# Minibinder replacements against a bdelloid LisH domain-containing protein

The target is a LisH domain-containing protein from Bdelloidea, possibly a single domain of it.

Target sequence: MSFTSDEVNYLIYRYLSESGFVHSAYLFGLESHIAHTSINGNIVPPGALLSLIQKGLYYTEAELSIGDVSFNRCRSMLYAENIS

Starting binder sequence: MSKKEIREQRAQTKSEFITIGLKVFRDYLKNGDFKDKEDVKYYLDLAKADYKENKEFAKNSKSKKVKKLLKELKKVVKLLEKKYKEAN

This is the structural model for those sequences.
């Protein structure tokens, strides 16, 4: 699953606008052609970019924690002599 | 998705972008230095381009929000024109 550039640009545009970076939002909107996007902005909640980033951080943290535990368990199982 | 549904979604995004542009132009009108005629021209040209594009869009739109925002944008264009004429 991957985002299109229009989808990413809309999230950035909304972040800039909602954060009060109005000049940045305007110029980015001009350069990214935000007014011509087919993105349905009505379904994009406030803070969507930050929420996605936060979820990404949680997922990454969970992967590292699971990986550490899974690695130790897999290491034990892979060494038949260590199956106690 | 129908042509009508696409146009309505575009009307919402258009409204959002007009609103952002108005904030930029009004901030410039409040806080800008109008001694630099080229700087005033830059903002005036942006406002005129936004007005022209959205006026063309509005011919095929029933959005009251877009039409209201266009009136506000036209007022901003007139104010920027005045500042441009007053600049050196």
């Amino acid at each position: 699953m991957s985002f299109t550039s229009d989808e990413v640009n809309y999230l950035i545009y909304r972040y800039l606008s909602e954060s009060g970076f109005v000049h940045s939002a305007y110029l980015f909107g001009l350069e990214s052609h935000i007014a011509h996007t087919s993105i349905n902005g009505n379904i994009v909640p406030p803070g969507a970019l930050l929420s996605l980033i936060q979820k990404g951080l949680y997922y990454t943290e969970a992967e590292l924690s699971i990986g550490d535990v899974s690695f130790n368990r897999c290491r034990s199982m892979l060494y038949a002599e260590n199956i106690s | 998705m129908s042509k009508k549904e696409i146009r309505e979604q575009r009307a919402q995004t258009k409204s959002e972008f007009i609103t952002i542009g108005l904030k930029v132009f009004r901030d410039y009108l409040k806080n800008g230095d109008f001694k630099d005629k080229e700087d005033v021209k830059y903002y005036l040209d942006l406002a005129k381009a936004d007005y022209k594009e959205n006026k063309e869009f509005a011919k095929n739109s029933k959005s009251k929000k877009v039409k209201k925002l266009l009136k506000e944008l036209k007022k901003v264009v007139k104010l920027l024109e005045k500042k441009y004429k007053e600049a050196n």

All structures and effects on binding described here come from computational prediction, not from measurement.

## Helix 1 and the target's Y26 patch and loop

The first candidate carries T13E and V24Q in binder helix 1, and its predicted affinity is far lower than that of the starting design, the initial reference. Binder V24 rests against target V22, H23 and Y26, while T13 only grazes target I34, A35, T37 and I39. The candidate cannot be placed reliably on the target. A polar amide may suit the valine's site poorly, or glutamate may fit badly beside the isoleucines, but the effects cannot be separated.

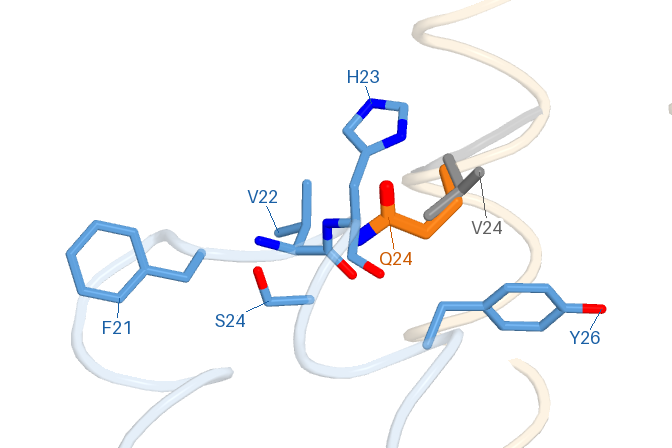
V24Q overlaid on the earlier pose near target V22, H23 and Y26, with the old side chain gray, the new one orange and target residues blue. Dashes in these pictures mark polar contacts in a single prediction; the text follows the consensus of the predictions, so the two can differ.

With Q9E and D50N, the starting design is expected to be a much weaker binder. Binder Q9 lies against target loop residue N40, and D50, on helix 2, touches and hydrogen-bonds to target Y26. No dependable complex emerges after the change. Both replacements roughly preserve shape, which suggests that charge or hydrogen bonding matters at one or both sites.

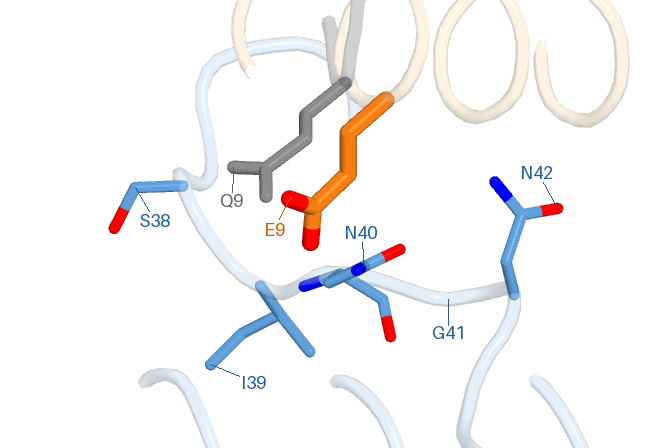
Q9E superimposed on the earlier pose beside target S38, I39 and N40.

R10Q and T13N together, both in helix 1, increase predicted affinity. Binder R10 only brushes target H36 and T37, and Q10 has no persistent contact. At position 13, marginal contacts give way to packing against target A35 and a hydrogen bond to the T37 backbone. Binder F17 also reaches target A35, although Q12 loses its contact with target N42 and E16 its backbone hydrogen bond with target Y13. An amide pairing with the loop backbone plausibly helps, but so might removing the arginine. This candidate becomes the reference.

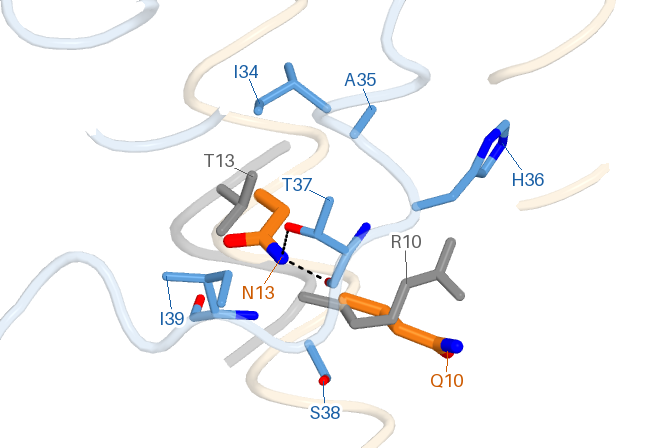
T13N and R10Q alongside the target stretch from I34 to I39.

## Helix 2 at the edge of the interface

A candidate with Y42F and E53Q is predicted to bind far worse. Binder Y42 has only a glancing contact with target L27, whereas E53 hydrogen-bonds to target H36. The new binding position is uncertain. Neutralizing the glutamate could weaken its pairing with histidine, though the missing tyrosine hydroxyl may also matter.

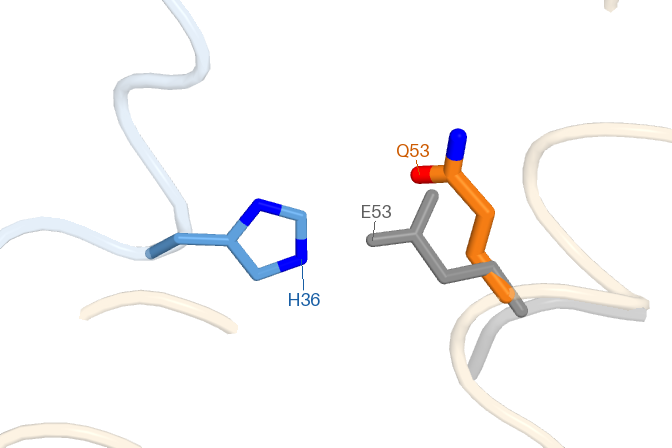
E53Q overlaid on the earlier pose next to target H36.

Predicted affinity is higher with F57L alone. Neither side chain at this helix 2 position keeps contact with the target, and the differences appear on helix 1. Binder Q10 gains a hydrogen bond to the target H36 backbone, Q12 gains one to target N42, and K14 settles against target A35. Meanwhile binder E16 loses its hydrogen bond to target Y10, and I20 and K23 lose their packing with target A25 and V22, respectively. The smaller residue may shift how the helices sit, an indirect effect that the contacts do not establish. F57L is carried forward.

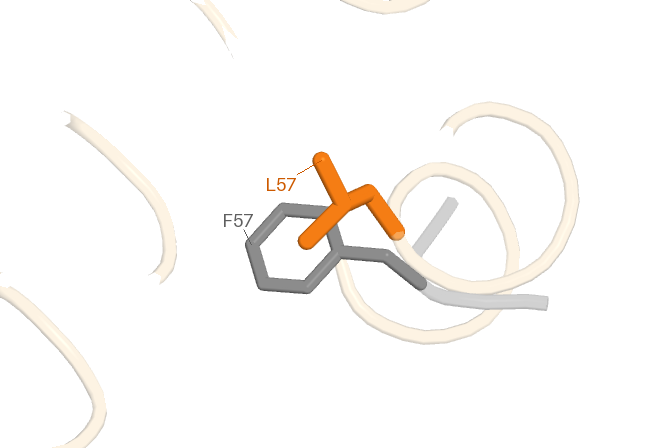
F57L with the old binder laid onto the new pose and no target residue close enough to draw.

## The hydrophobic center and its neighbors

Combining N13V with F17L lowers predicted affinity sharply. In the reference, binder N13 touches target A35 and hydrogen-bonds to T37 and to the backbone of T37 and I39. One helical turn along, binder F17 nestles among target Y13, Y26, G29, L30, I34 and A35. The candidate has no trustworthy docked arrangement. Valine cannot make side-chain hydrogen bonds and leucine offers less surface than a ring, so either could be responsible.

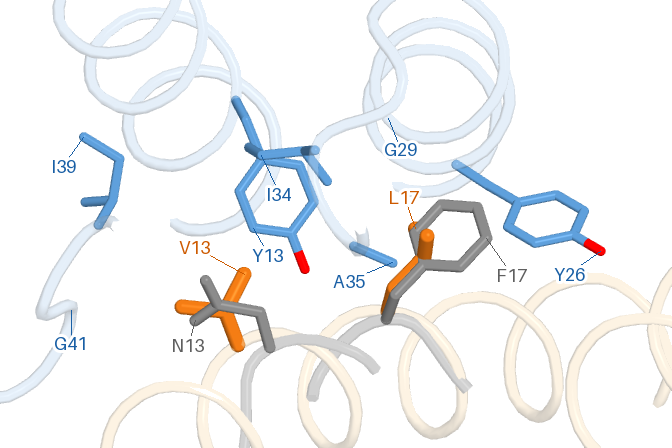
F17L and N13V among target Y13, Y26, G29, I34, A35 and I39.

The pair Q12A and F17I is also expected to give a much weaker binder. Alanine gives up the hydrogen bond to target N42. Binder I17 still meets target Y13, Y26, G29 and I34, but no longer L30 or A35, and binder D27 loses its hydrogen bond to target H23. New packing of binder N13, E16 and L46 against target I34, Y13 and L27, respectively, apparently does not compensate. Incomplete filling of the pocket is one likely cost, and the lost hydrogen bonds are another.

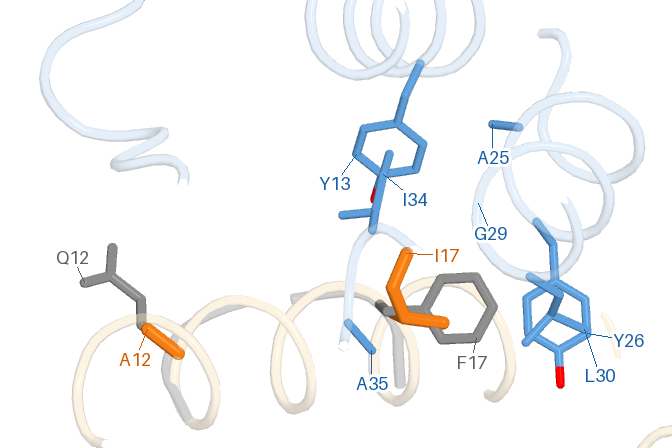
F17I and Q12A, with target Y13, Y26, G29, L30, I34 and A35.

F17Q on its own causes a large decrease in predicted affinity. The ring's broad contact with the target pocket, from Y13 and Y26 across to I34 and A35, gives way to a complex that cannot be modelled with confidence. This candidate isolates binder position 17, and the probable cause is that a flexible, polar amide is costly to bury among nonpolar groups.

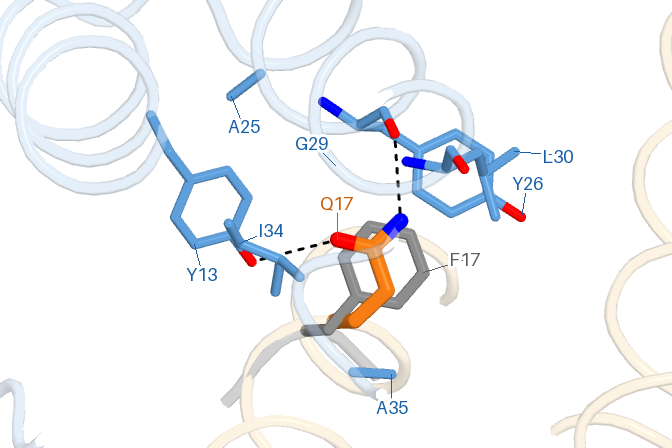
F17Q surrounded by target Y13, Y26, L30 and I34.

The candidate bearing I20V and D50L is predicted to bind worse. On helix 1, V20 keeps the isoleucine's contacts with target Y13 and Y26 and adds A25. On helix 2, L50 leans against target Y26 but cannot hydrogen-bond to it as aspartate does. Elsewhere, binder E16 and E53 gain hydrogen bonds to target Y10 and H36, respectively, and binder Y43 meets target H23. The lost bond to the tyrosine or the reduced bulk at position 20 may outweigh these additions.

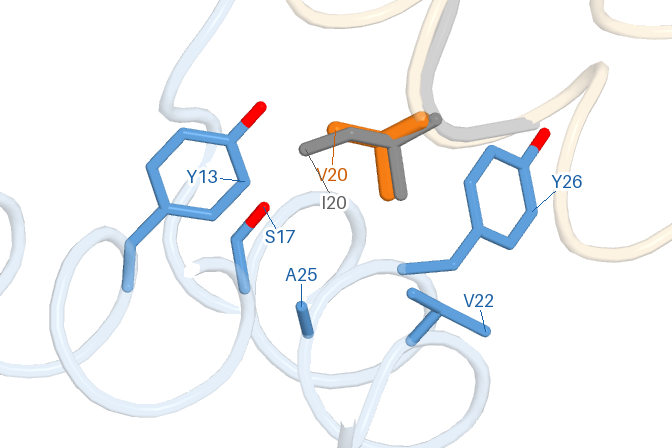
I20V facing target Y13, S17, V22, A25 and Y26.

Predicted affinity falls steeply with K14M. Binder K14, on helix 1, sits against target A35, and the methionine version finds no convincing placement. That modest contact does not explain so large an effect, though the lysine's charge or polarity may matter.

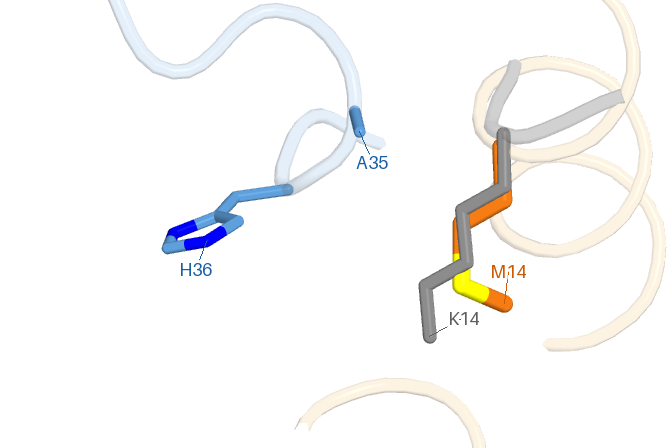
K14M beside target A35 and H36.

F17Y gives a lower predicted affinity. The binder's ring retains target Y13, Y26, G29, I34 and A35, and it exchanges packing against target L30 for hydrogen bonds to the backbone of Y26 and L30. These bonds may not repay the cost of burying a hydroxyl. The reference still carries only R10Q, T13N and F57L.

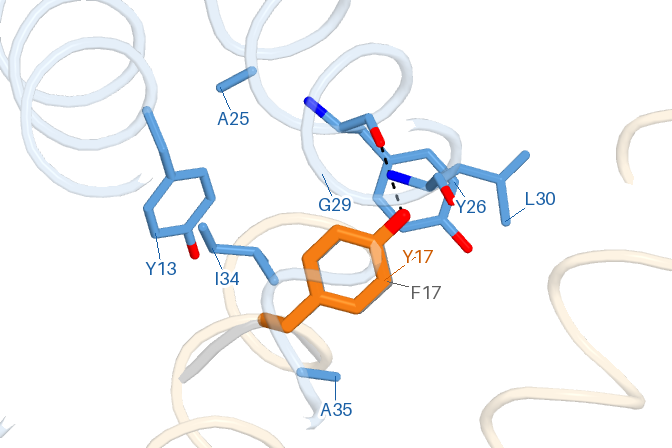
F17Y amid target Y13, Y26, G29, L30, I34 and A35.

## The loop around target S38

With Q9N and N54Q, the candidate is expected to be a stronger binder. Binder N9 lies along target S38, I39 and N40 just as Q9 does, but its hydrogen bond moves from the backbone of I39 to that of S38. Binder N13 stops packing against target A35. Position 54, on helix 2, has no lasting target contact in either form. The shorter amide at position 9 may match the loop better, although an indirect contribution from Q54 remains possible. Both replacements enter the reference.

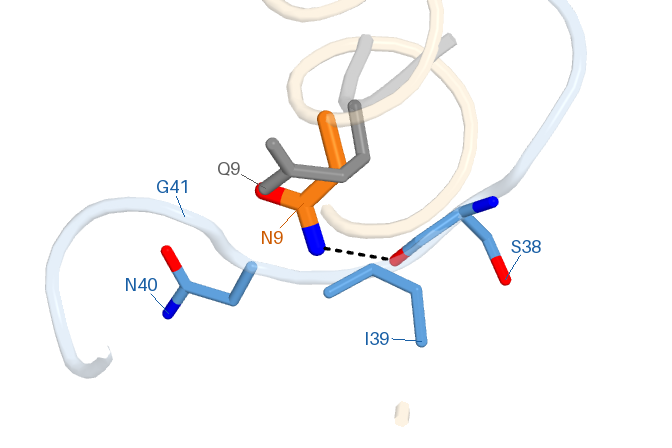
Q9N along target S38, I39, N40 and G41.

Adding N9D and K23E decreases predicted affinity greatly. In the reference, binder N9 hydrogen-bonds to the target S38 backbone, while K23, farther along helix 1, only skims target V22. The candidate's binding mode is unresolved. Aspartate lacks the amide's hydrogen-bond donor, and both replacements make the binder more negative. Either effect could contribute, and the result resembles that of the candidate containing Q9E.

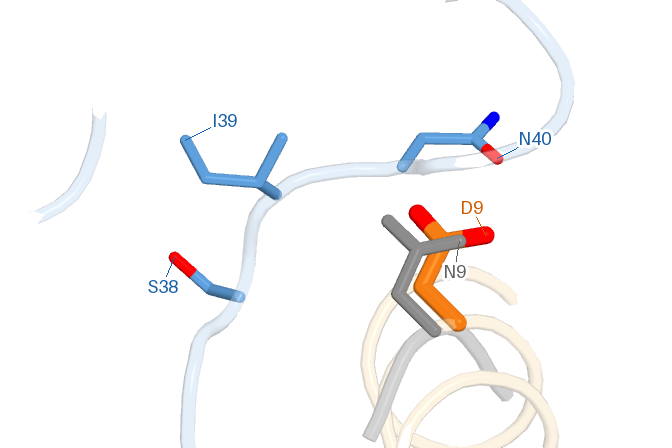
N9D near target S38, I39 and N40.

## The target's tyrosines and the A35 rim

E16W with D50F is predicted to bind far worse. Binder E16 scarcely reaches target Y10 and Y13, whereas W16 packs against and hydrogen-bonds to Y13. Binder F50 contacts target Y26 and L30 but forfeits the aspartate's hydrogen bond to Y26. Binder I20 and L57 gain contacts with target A25 and H36, respectively, while binder I6, D27 and L46 lose theirs with target S38, H23 and L30. The large rings may gain local contact at the expense of the wider fit.

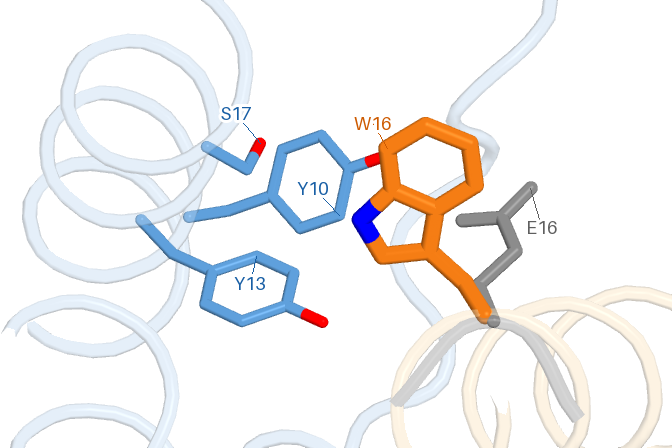
E16W next to target Y10, Y13 and S17.

F17Y, now on the reference containing N9 and Q54, leaves predicted affinity about unchanged. Tyrosine again keeps most of the phenylalanine's packing and hydrogen-bonds to the backbone of target Y26 and L30, while binder K14 and L46 lose contact with target A35 and L30, respectively. Across both backgrounds, the hydroxyl seems at best to break even. The reference keeps F17.

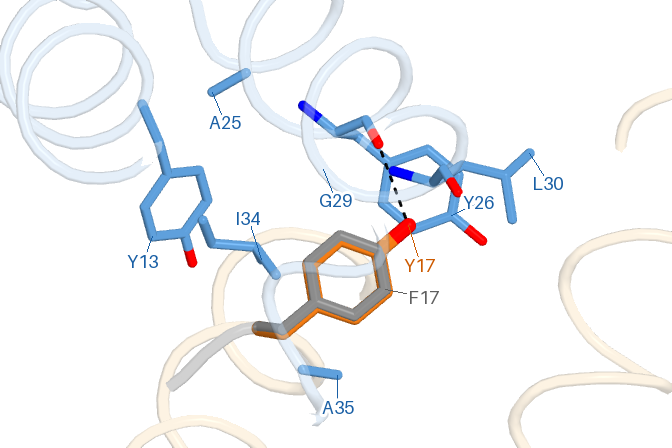
F17Y with target Y13, A25, Y26, G29, L30, I34 and A35.

The replacement K14R is expected to make a weaker binder. Arginine preserves the lysine's contact with target A35 and adds a hydrogen bond to its backbone, and binder E53 gains one to target H36. These contacts do not account for the decline. Taken with K14M, the result suggests that neither positive charge nor a long flexible chain alone can stand in for lysine, which is retained.

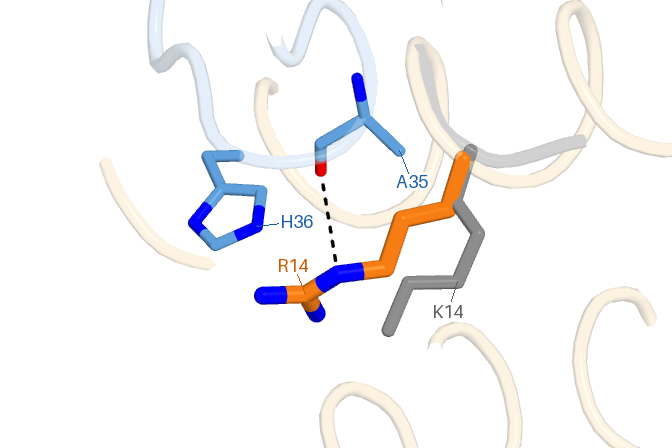
K14R adjacent to target A35 and H36.

## The whole interface

The best design overall carries Q9N, R10Q, T13N, N54Q and F57L. Its predicted affinity is far higher than the starting design's, and its interface is modelled with confidence.

Final binder sequence: MSKKEIRENQAQNKSEFITIGLKVFRDYLKNGDFKDKEDVKYYLDLAKADYKEQKELAKNSKSKKVKKLLKELKKVVKLLEKKYKEAN

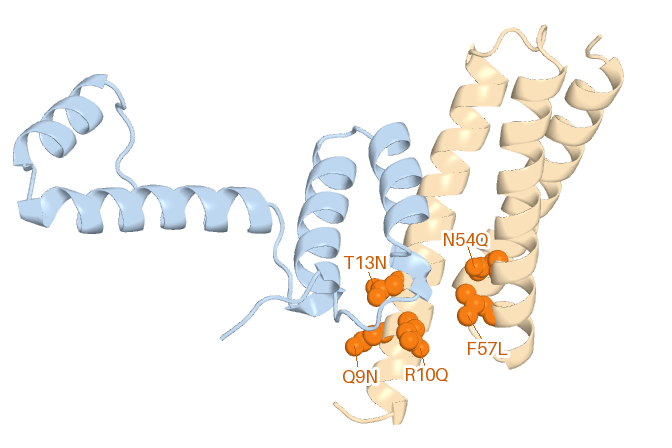
The final complex, with the target pale blue, the binder pale orange and side chains that differ from the start as orange spheres.

The predictions favor a binder whose first helix presents a hydrophobic face, with an aromatic ring at position 17 among target Y13, Y26, G29, L30, I34 and A35. Phenylalanine is preferred, with tyrosine at best its equal. Binder I20, V24 and F25 extend this face around target Y26, and L46 on helix 2 covers target L30.

Along the target loop, the predictions favor neutral amides. Binder N9, Q10 and N13 hydrogen-bond to the target backbone from H36 to I39, and binder Q12 pairs with target N42. The favored design also keeps lysine at position 14 against target A35, and aspartates at 27 and 50 as hydrogen-bond partners for target H23 and Y26. Leucine is preferred to phenylalanine at binder position 57, despite making no steady contact.

The clearest replacements to avoid are F17Q, K14M and, less severely, K14R. Acidic residues at binder positions 9, 13 or 23, aliphatic residues at 17, glutamine at 24, tryptophan at 16 and replacements of D50 or E53 also accompany lower predicted affinity, though each appears only alongside another change. Extra contacts alone do not ensure better predicted binding to this target.